Designing a nanobody against a putative DNA-binding protein from Enterobacterales

This site on a putative DNA-binding protein from Enterobacterales mixes charged, polar and nonpolar groups across helices, a loop and the N-terminal tail. A binder must cover the greasy parts while replacing the hydrogen bonds that polar groups lose when water is displaced. All structures and binding outcomes here come from computation, not measurement.

Target: MPVSDTPEQAENMRIRAELVTIINNWIEQQGFSQAQAASALGVTQPRISELARGKIQIFSIDKLITMMAHAGLHIQRIEVQYPHAA

Starting nanobody: QVQLVESGGGSVQAGGSLRLSCAASGTTSSIYTMGWFRQAPGKEREGVAALLTLLGRTYYADSVKGRFTVSLDNAKNTVYLQMNSLKPEDTALYYCAATKGLPVRPLRADQYDYWGQGTQVTVSA

Modelled complex:
Amino acid sequence: MPVSDTPEQAENMRIRAELVTIINNWIEQQGFSQAQAASALGVTQPRISELARGKIQIFSIDKLITMMAHAGLHIQRIEVQYPHAA
Amino acid sequence: QVQLVESGGGSVQAGGSLRLSCAASGTTSSIYTMGWFRQAPGKEREGVAALLTLLGRTYYADSVKGRFTVSLDNAKNTVYLQMNSLKPEDTALYYCAATKGLPVRPLRADQYDYWGQGTQVTVSA
């Protein structure tokens, strides 16, 4: 399954998966065609097709945040789980 | 390049339980979604449950919510479907499916690239 070679890579991929899921759900909620989604997110239609298929390995976190900002999607809060004080 | 093998099917009386397994092999490192589908005689194949492997997020058809649970053992590359409170209408050939993507509609069969051969589940009254 999708376990990366390092914990750092695994966390990065998990965050990409979350952002891609958020963007794709938003596209669905808006009822956008791929052309409309491309315009709203500031990317080409082939990039929207890749996003729709969940090809998270080709989208950096930086790129995903840039796409969200272009569309007016803003992250309001980031919540972190800290290690146990065992 | 990805092979899926289902097991755990069989016959059971209504109210019983079964656990299906789907072992994945081959190039599995980028499988981000696993799903369970079923097809009864004379009916269209329908999505039953799905799991996003990176996020642990699960999806269920309304007809099975509260009765079925999908789970993943990542170390064994195996996804499970625990089926409780089985009904005769759950009788079907159950298929495991996988894709290297994150589909928006994970209970849609056209979102999946790899398929198992199926395992029969029969629930008698």

Numbering is sequential along each chain, and residues belong to the nanobody unless assigned to the target. Each mutant is built on and compared with the reference, the best design so far, which is initially the starting nanobody.

What does Y32H+G101E, in CDR1 and CDR3, do to the complex?

Prediction: It is strongly destabilizing. In the reference, Y32 rests against target P2 and I56, while G101 grazes target R53 and G54. A more polar ring and a new charge may suit these surroundings poorly, but the mutant has no reliable pose to confirm this.

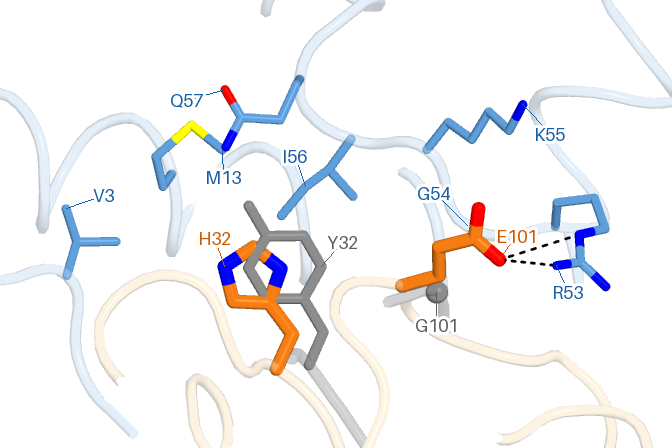
Y32H+G101E near target R53, G54 and I56, with old side chains gray, new ones orange and target residues blue. Dashes in these pictures mark polar contacts in a single prediction; the text goes by what most predictions agree on, which may be fewer bonds.

How does L102K+R105K+D113N, all in CDR3, fare?

Prediction: The effect is large and negative, and the model cannot place the mutant confidently. L102 ordinarily touches target A17, R105 forms a salt bridge with target E28, and D113 skims target R53. Charging a nonpolar contact could be costly, as could altering either charged residue.

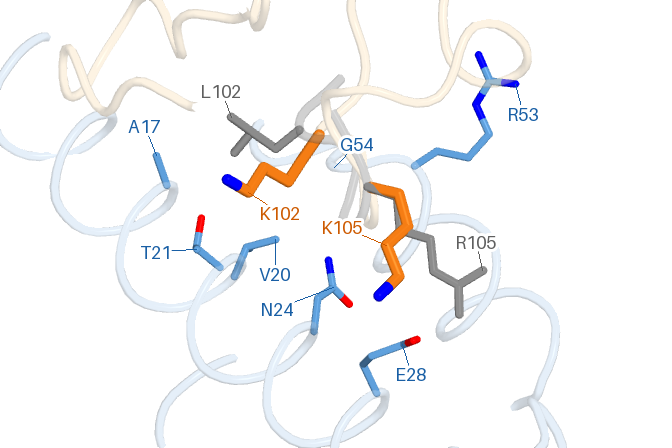
L102K+R105K, overlaid on the reference pose, near target A17, E28 and R53.

What follows from P103L+Q111E in CDR3?

Prediction: Stability is essentially unchanged, so the reference stays. Neither position holds a lasting target contact before or after, which may explain the tolerance. Nearby, L102 gains a backbone hydrogen bond with target G54 and packing against G54 and I56, while V104 leaves target E28.

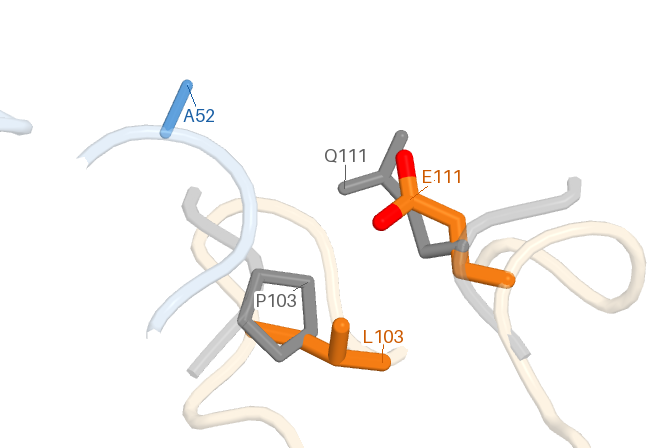
P103L+Q111E beside target A52.

What happens with L54F+G101I, in CDR2 and CDR3?

Prediction: The pair greatly destabilizes the complex, leaving no trustworthy pose. L54 normally nestles against target P2, M13 and A17, where a rigid ring may not fit. Replacing the barely engaged G101 with a branched residue could also strain CDR3.

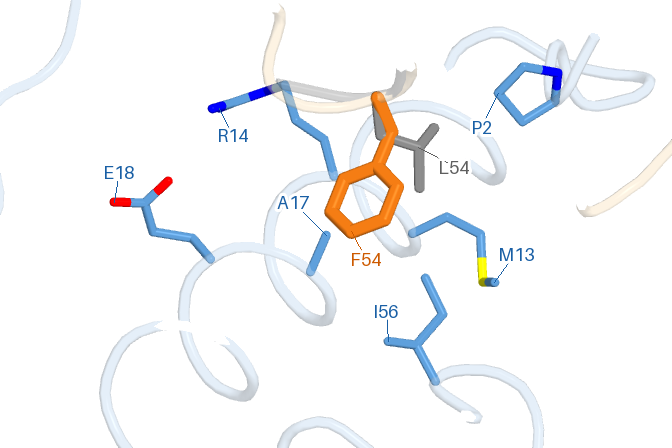
L54F, overlaid on the reference pose, near target P2, M13 and A17.

How does the complex respond to L52N+T53W in CDR2 plus V104Y in CDR3?

Prediction: The effect is negative. In the reference, L52 brushes target T21, T53 meets target M1 and P2, and V104 lies against target N24 and E28. Large aromatics might crowd these spots, though the new geometry is too uncertain to tell.

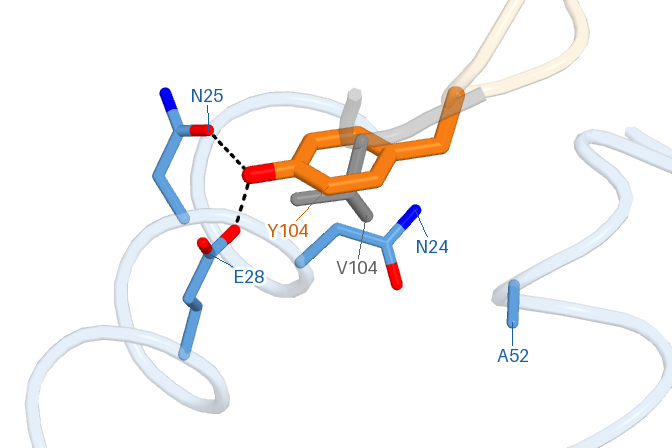
V104Y near target N24, N25 and E28.

What is the effect of T28I+Y32L in CDR1?

Prediction: It is roughly neutral, and the reference stands. Position 28 only skims target M1 and P2 with either residue. L32 reduces the tyrosine's packing on target P2 and I56 to a light touch, and framework N77 loses its hydrogen bond to the target M1 backbone. These contacts seem dispensable here.

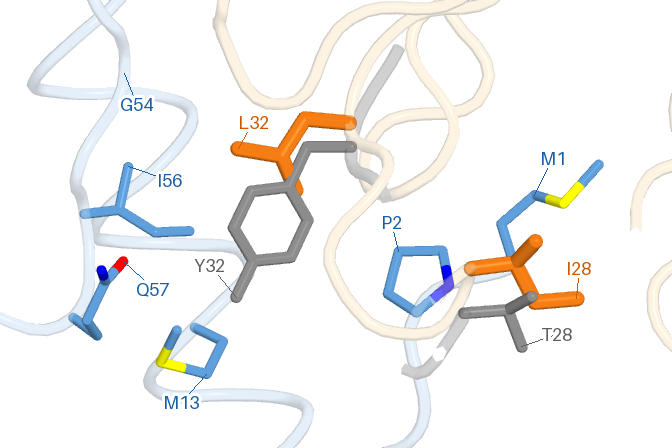
T28I+Y32L near target M1, P2 and I56.

Where does T53V+G101Y, in CDR2 and CDR3, leave the complex?

Prediction: About as stable as before, so neither mutation is kept. Y101 reaches across target G54, K55 and Q57, far beyond glycine, and backbone hydrogen bonds join K100 to target Q57 and L102 to target G54. However, V53 largely withdraws from the target's tail and N77 loses its bond there. Gains and losses may cancel.

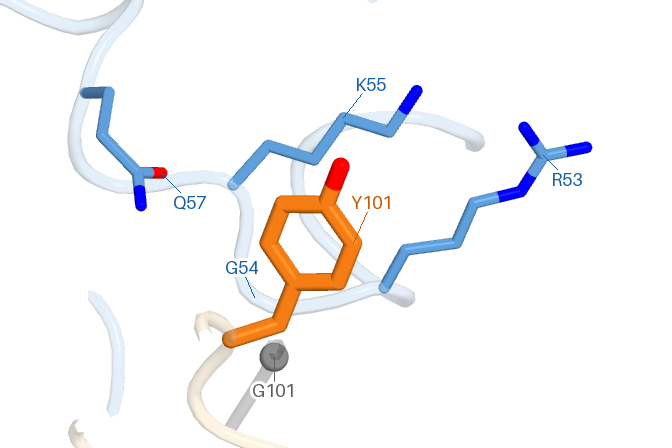
G101Y beside target G54, K55 and Q57.

What comes of combining Y32L+P103L?

Prediction: Together they destabilize the complex, and no dependable pose emerges. The tyrosine that covers target P2 and I56 is lost, while P103 has no regular contact to lose. Each mutation has appeared in a neutral mutant, and the contacts do not explain the difference.

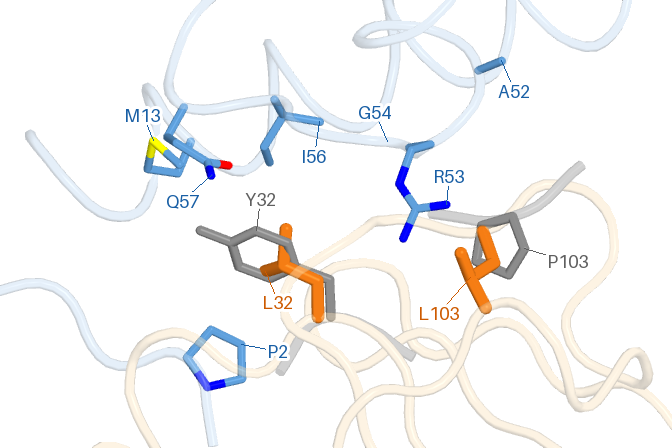
Y32L+P103L near target P2, A52 and I56.

What does L55R+V104L, in CDR2 and CDR3, bring?

Prediction: A strongly negative effect, with the binding mode unresolved. L55 sits against target R14, A17 and E18, and V104 against target N24 and E28. Arginine could pair with E18, but might instead be repelled by R14 and forfeit leucine's snug fit. The share due to V104L is unknown.

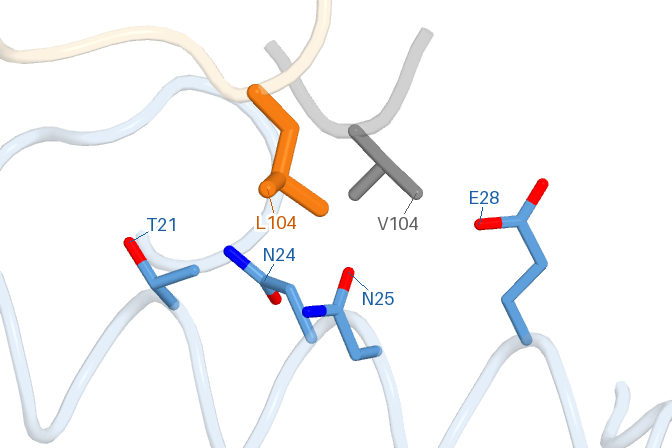
V104L near target N24, N25 and E28.

How does T53S+G101L compare with the reference?

Prediction: It destabilizes the complex. L101 settles on target G54 and K55, and L102 gains contacts with target G54 and I56. Meanwhile, the smaller S53 hardly reaches target M1 and P2, N77 loses its hydrogen bond, and V104 leaves target E28. Similar losses occur separately in neutral mutants, so their accumulation may matter.

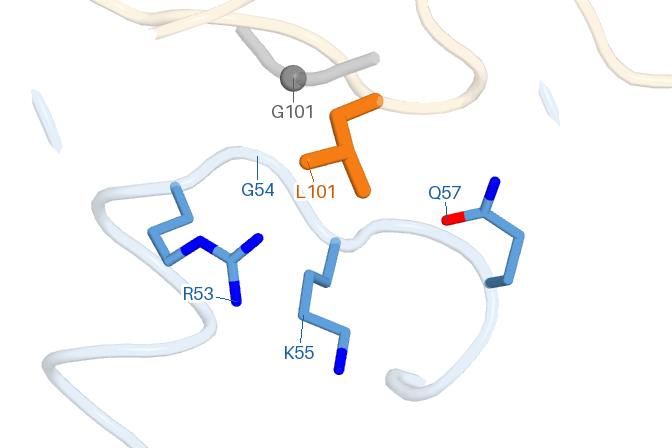
G101L beside target G54 and K55.

And T53I+G101A, at the same positions?

Prediction: There is no appreciable change, and the reference remains. I53 keeps target P2 but releases M1, while alanine's methyl group meets target G54. Backbone hydrogen bonds form from T28 to target M1 and from L102 to target G54. Extra contacts evidently need not improve a design.

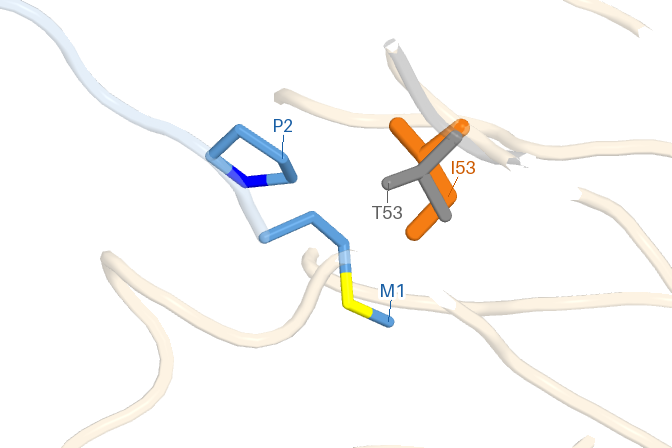
T53I beside target M1 and P2.

What results from Y32L+G101W+L102D?

Prediction: The complex is severely destabilized, with no credible placement. The mutant removes the ring against target P2 and I56, adds bulk beside target G54, and swaps the leucine on target A17 for a carboxylate. Burying that charge is a plausible penalty, though it is not tested alone.

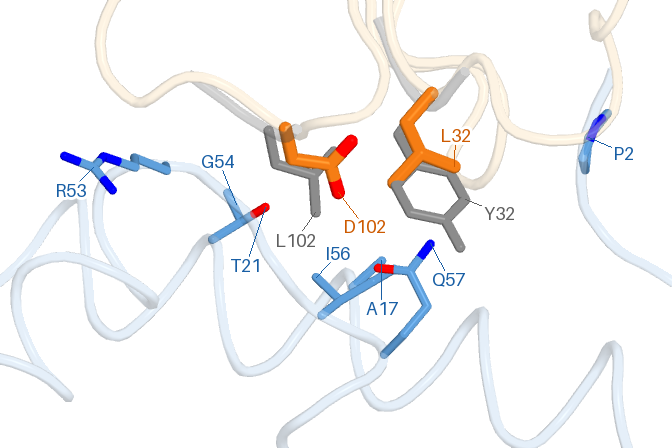
Y32L+L102D near target P2, A17 and I56.

How does S29T in CDR1 plus G101L+R105P in CDR3 turn out?

Prediction: The effect is sharply negative and the pose uncertain. S29 and G101 touch the target only lightly, whereas R105 pairs with target E28. Proline cannot make that salt bridge and restricts the backbone, making it the likeliest cause.

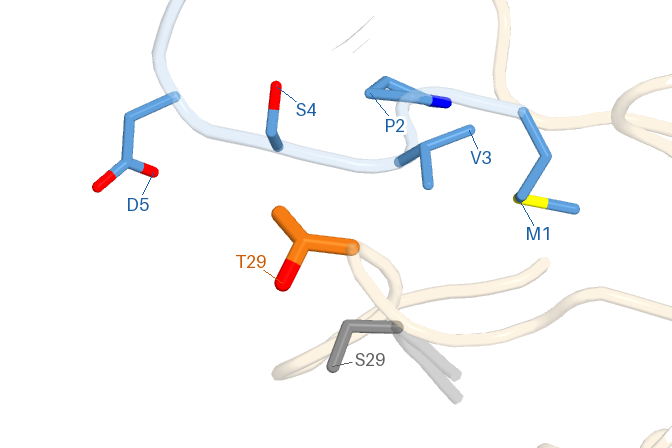
S29T near target M1, P2 and V3.

What does G101Y+V104R in CDR3 do?

Prediction: It stabilizes the complex and becomes the reference. Valine only packed against target N24 and E28, whereas R104 keeps N24, hydrogen-bonds to target N25 and forms a salt bridge with E28. Y101 covers target G54 and K55, and K100 bonds to target Q57, though I31 and N77 lose contacts with target M1. Since G101Y was neutral alongside T53V, arginine's match to this polar, acidic patch probably contributes.

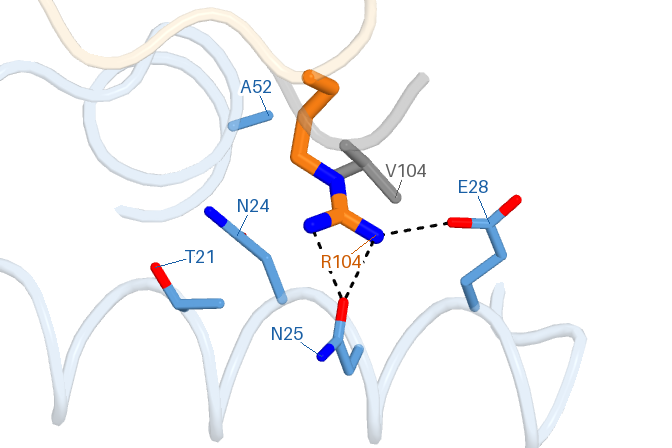
V104R near target N24, N25 and E28.

What happens when Y101F+R104T is made on this reference?

Prediction: The effect is negative. F101, lacking the hydroxyl, holds target K55 but loses G54. Short, uncharged T104 retains target N24 but neither the N25 hydrogen bond nor the E28 salt bridge. This supports a role for arginine without isolating it.

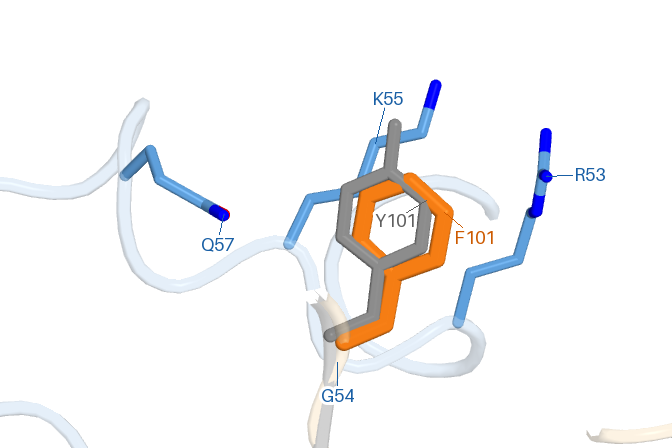
Y101F beside target G54 and K55.

What about M34V in CDR1 with L102V+P103L in CDR3?

Prediction: The effect is positive, and all three carry forward. V34 gives up methionine's contact with target M1. V102 keeps the backbone hydrogen bond with target G54 and packing on I56 but leaves A17, and L103 just brushes target R53. The contacts do not explain the gain, which might reflect a better loop shape.

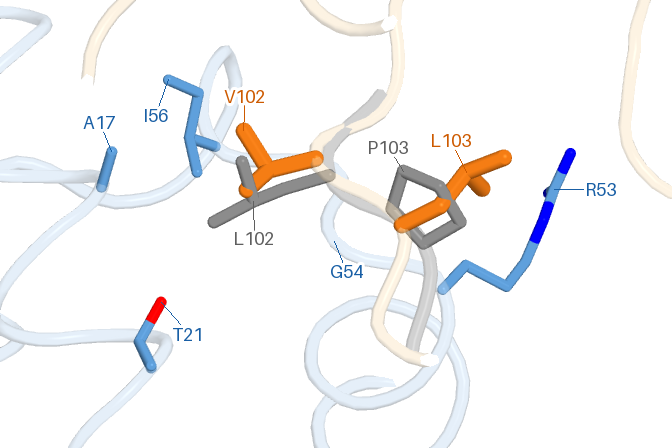
L102V+P103L near target A17, R53, G54 and I56.

What is expected of S29T+K100P, in CDR1 and CDR3?

Prediction: The pair stabilizes the complex and forms the new reference. T29, like serine, barely reaches target S4, and P100 preserves lysine's backbone hydrogen bond to target Q57. Elsewhere, S30 and Y32 gain hydrogen bonds to target D5, and framework V79 meets target M1. Proline may stiffen CDR3 in a useful shape, but neither mutation can be credited alone.

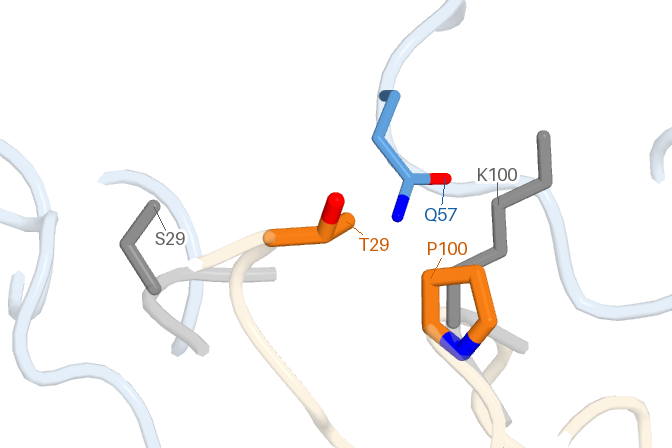
S29T+K100P near target Q57, with the earlier binder overlaid on the new pose.

How does S30D+Y32W in CDR1 affect the complex?

Prediction: It is destabilizing. D30 loses serine's hydrogen bonds to target S4 and D5, possibly because the acids repel. W32 still covers target M13 and I56 but lacks the hydroxyl that bonded to D5. CDR3 also loses contacts with target Q57 and R53, so the reference is retained.

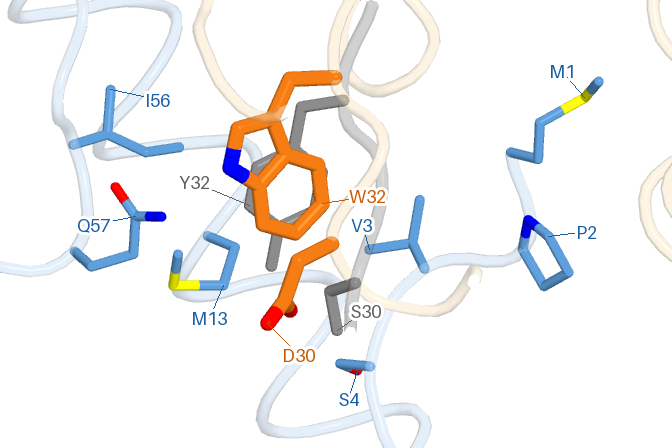
S30D+Y32W near target S4, M13 and I56.

The best design overall carries S29T+M34V+K100P+G101Y+L102V+P103L+V104R. It has a confidently modelled interface and is predicted to form a much more stable complex than the starting nanobody.

Final nanobody: QVQLVESGGGSVQAGGSLRLSCAASGTTTSIYTVGWFRQAPGKEREGVAALLTLLGRTYYADSVKGRFTVSLDNAKNTVYLQMNSLKPEDTALYYCAATPYVLRRPLRADQYDYWGQGTQVTVSA

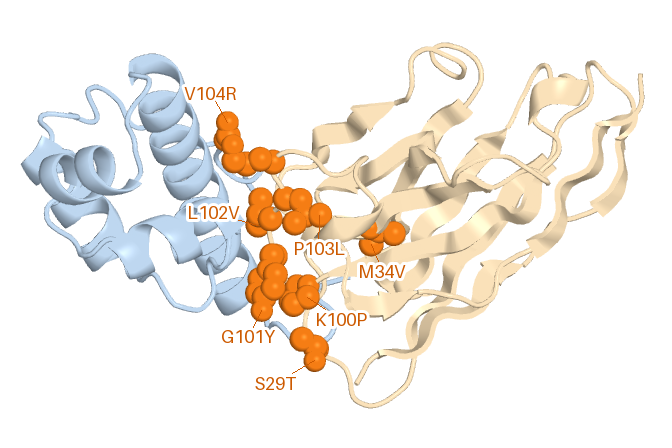
The whole final complex, with the target pale blue, the binder pale orange and side chains that differ from the start as orange spheres.

What does this target want from a binder? The predictions favor long, positive side chains at R104 and R105, facing target E28, with R104 also bonding to target N25. Along the target's R53 to Q57 stretch, they favor backbone hydrogen bonds from P100, V102 and Q111, an aromatic Y101, a compact nonpolar side chain at 102, and acidic D113 opposite target R53.

They also favor leucines at 54 and 55 against the helix around target A17, and hydroxyls at S30 and Y32 for target D5, with the tyrosine ring covering target M13 and I56. In the final model, I31 and framework A24, N74, N77 and V79 cradle the target's N-terminus.

The predictions argue against a charge at 102, an acid at 30, replacing either CDR2 leucine with something larger, and giving up the arginines facing target E28. Because every mutant combines mutations, each of these preferences remains an inference.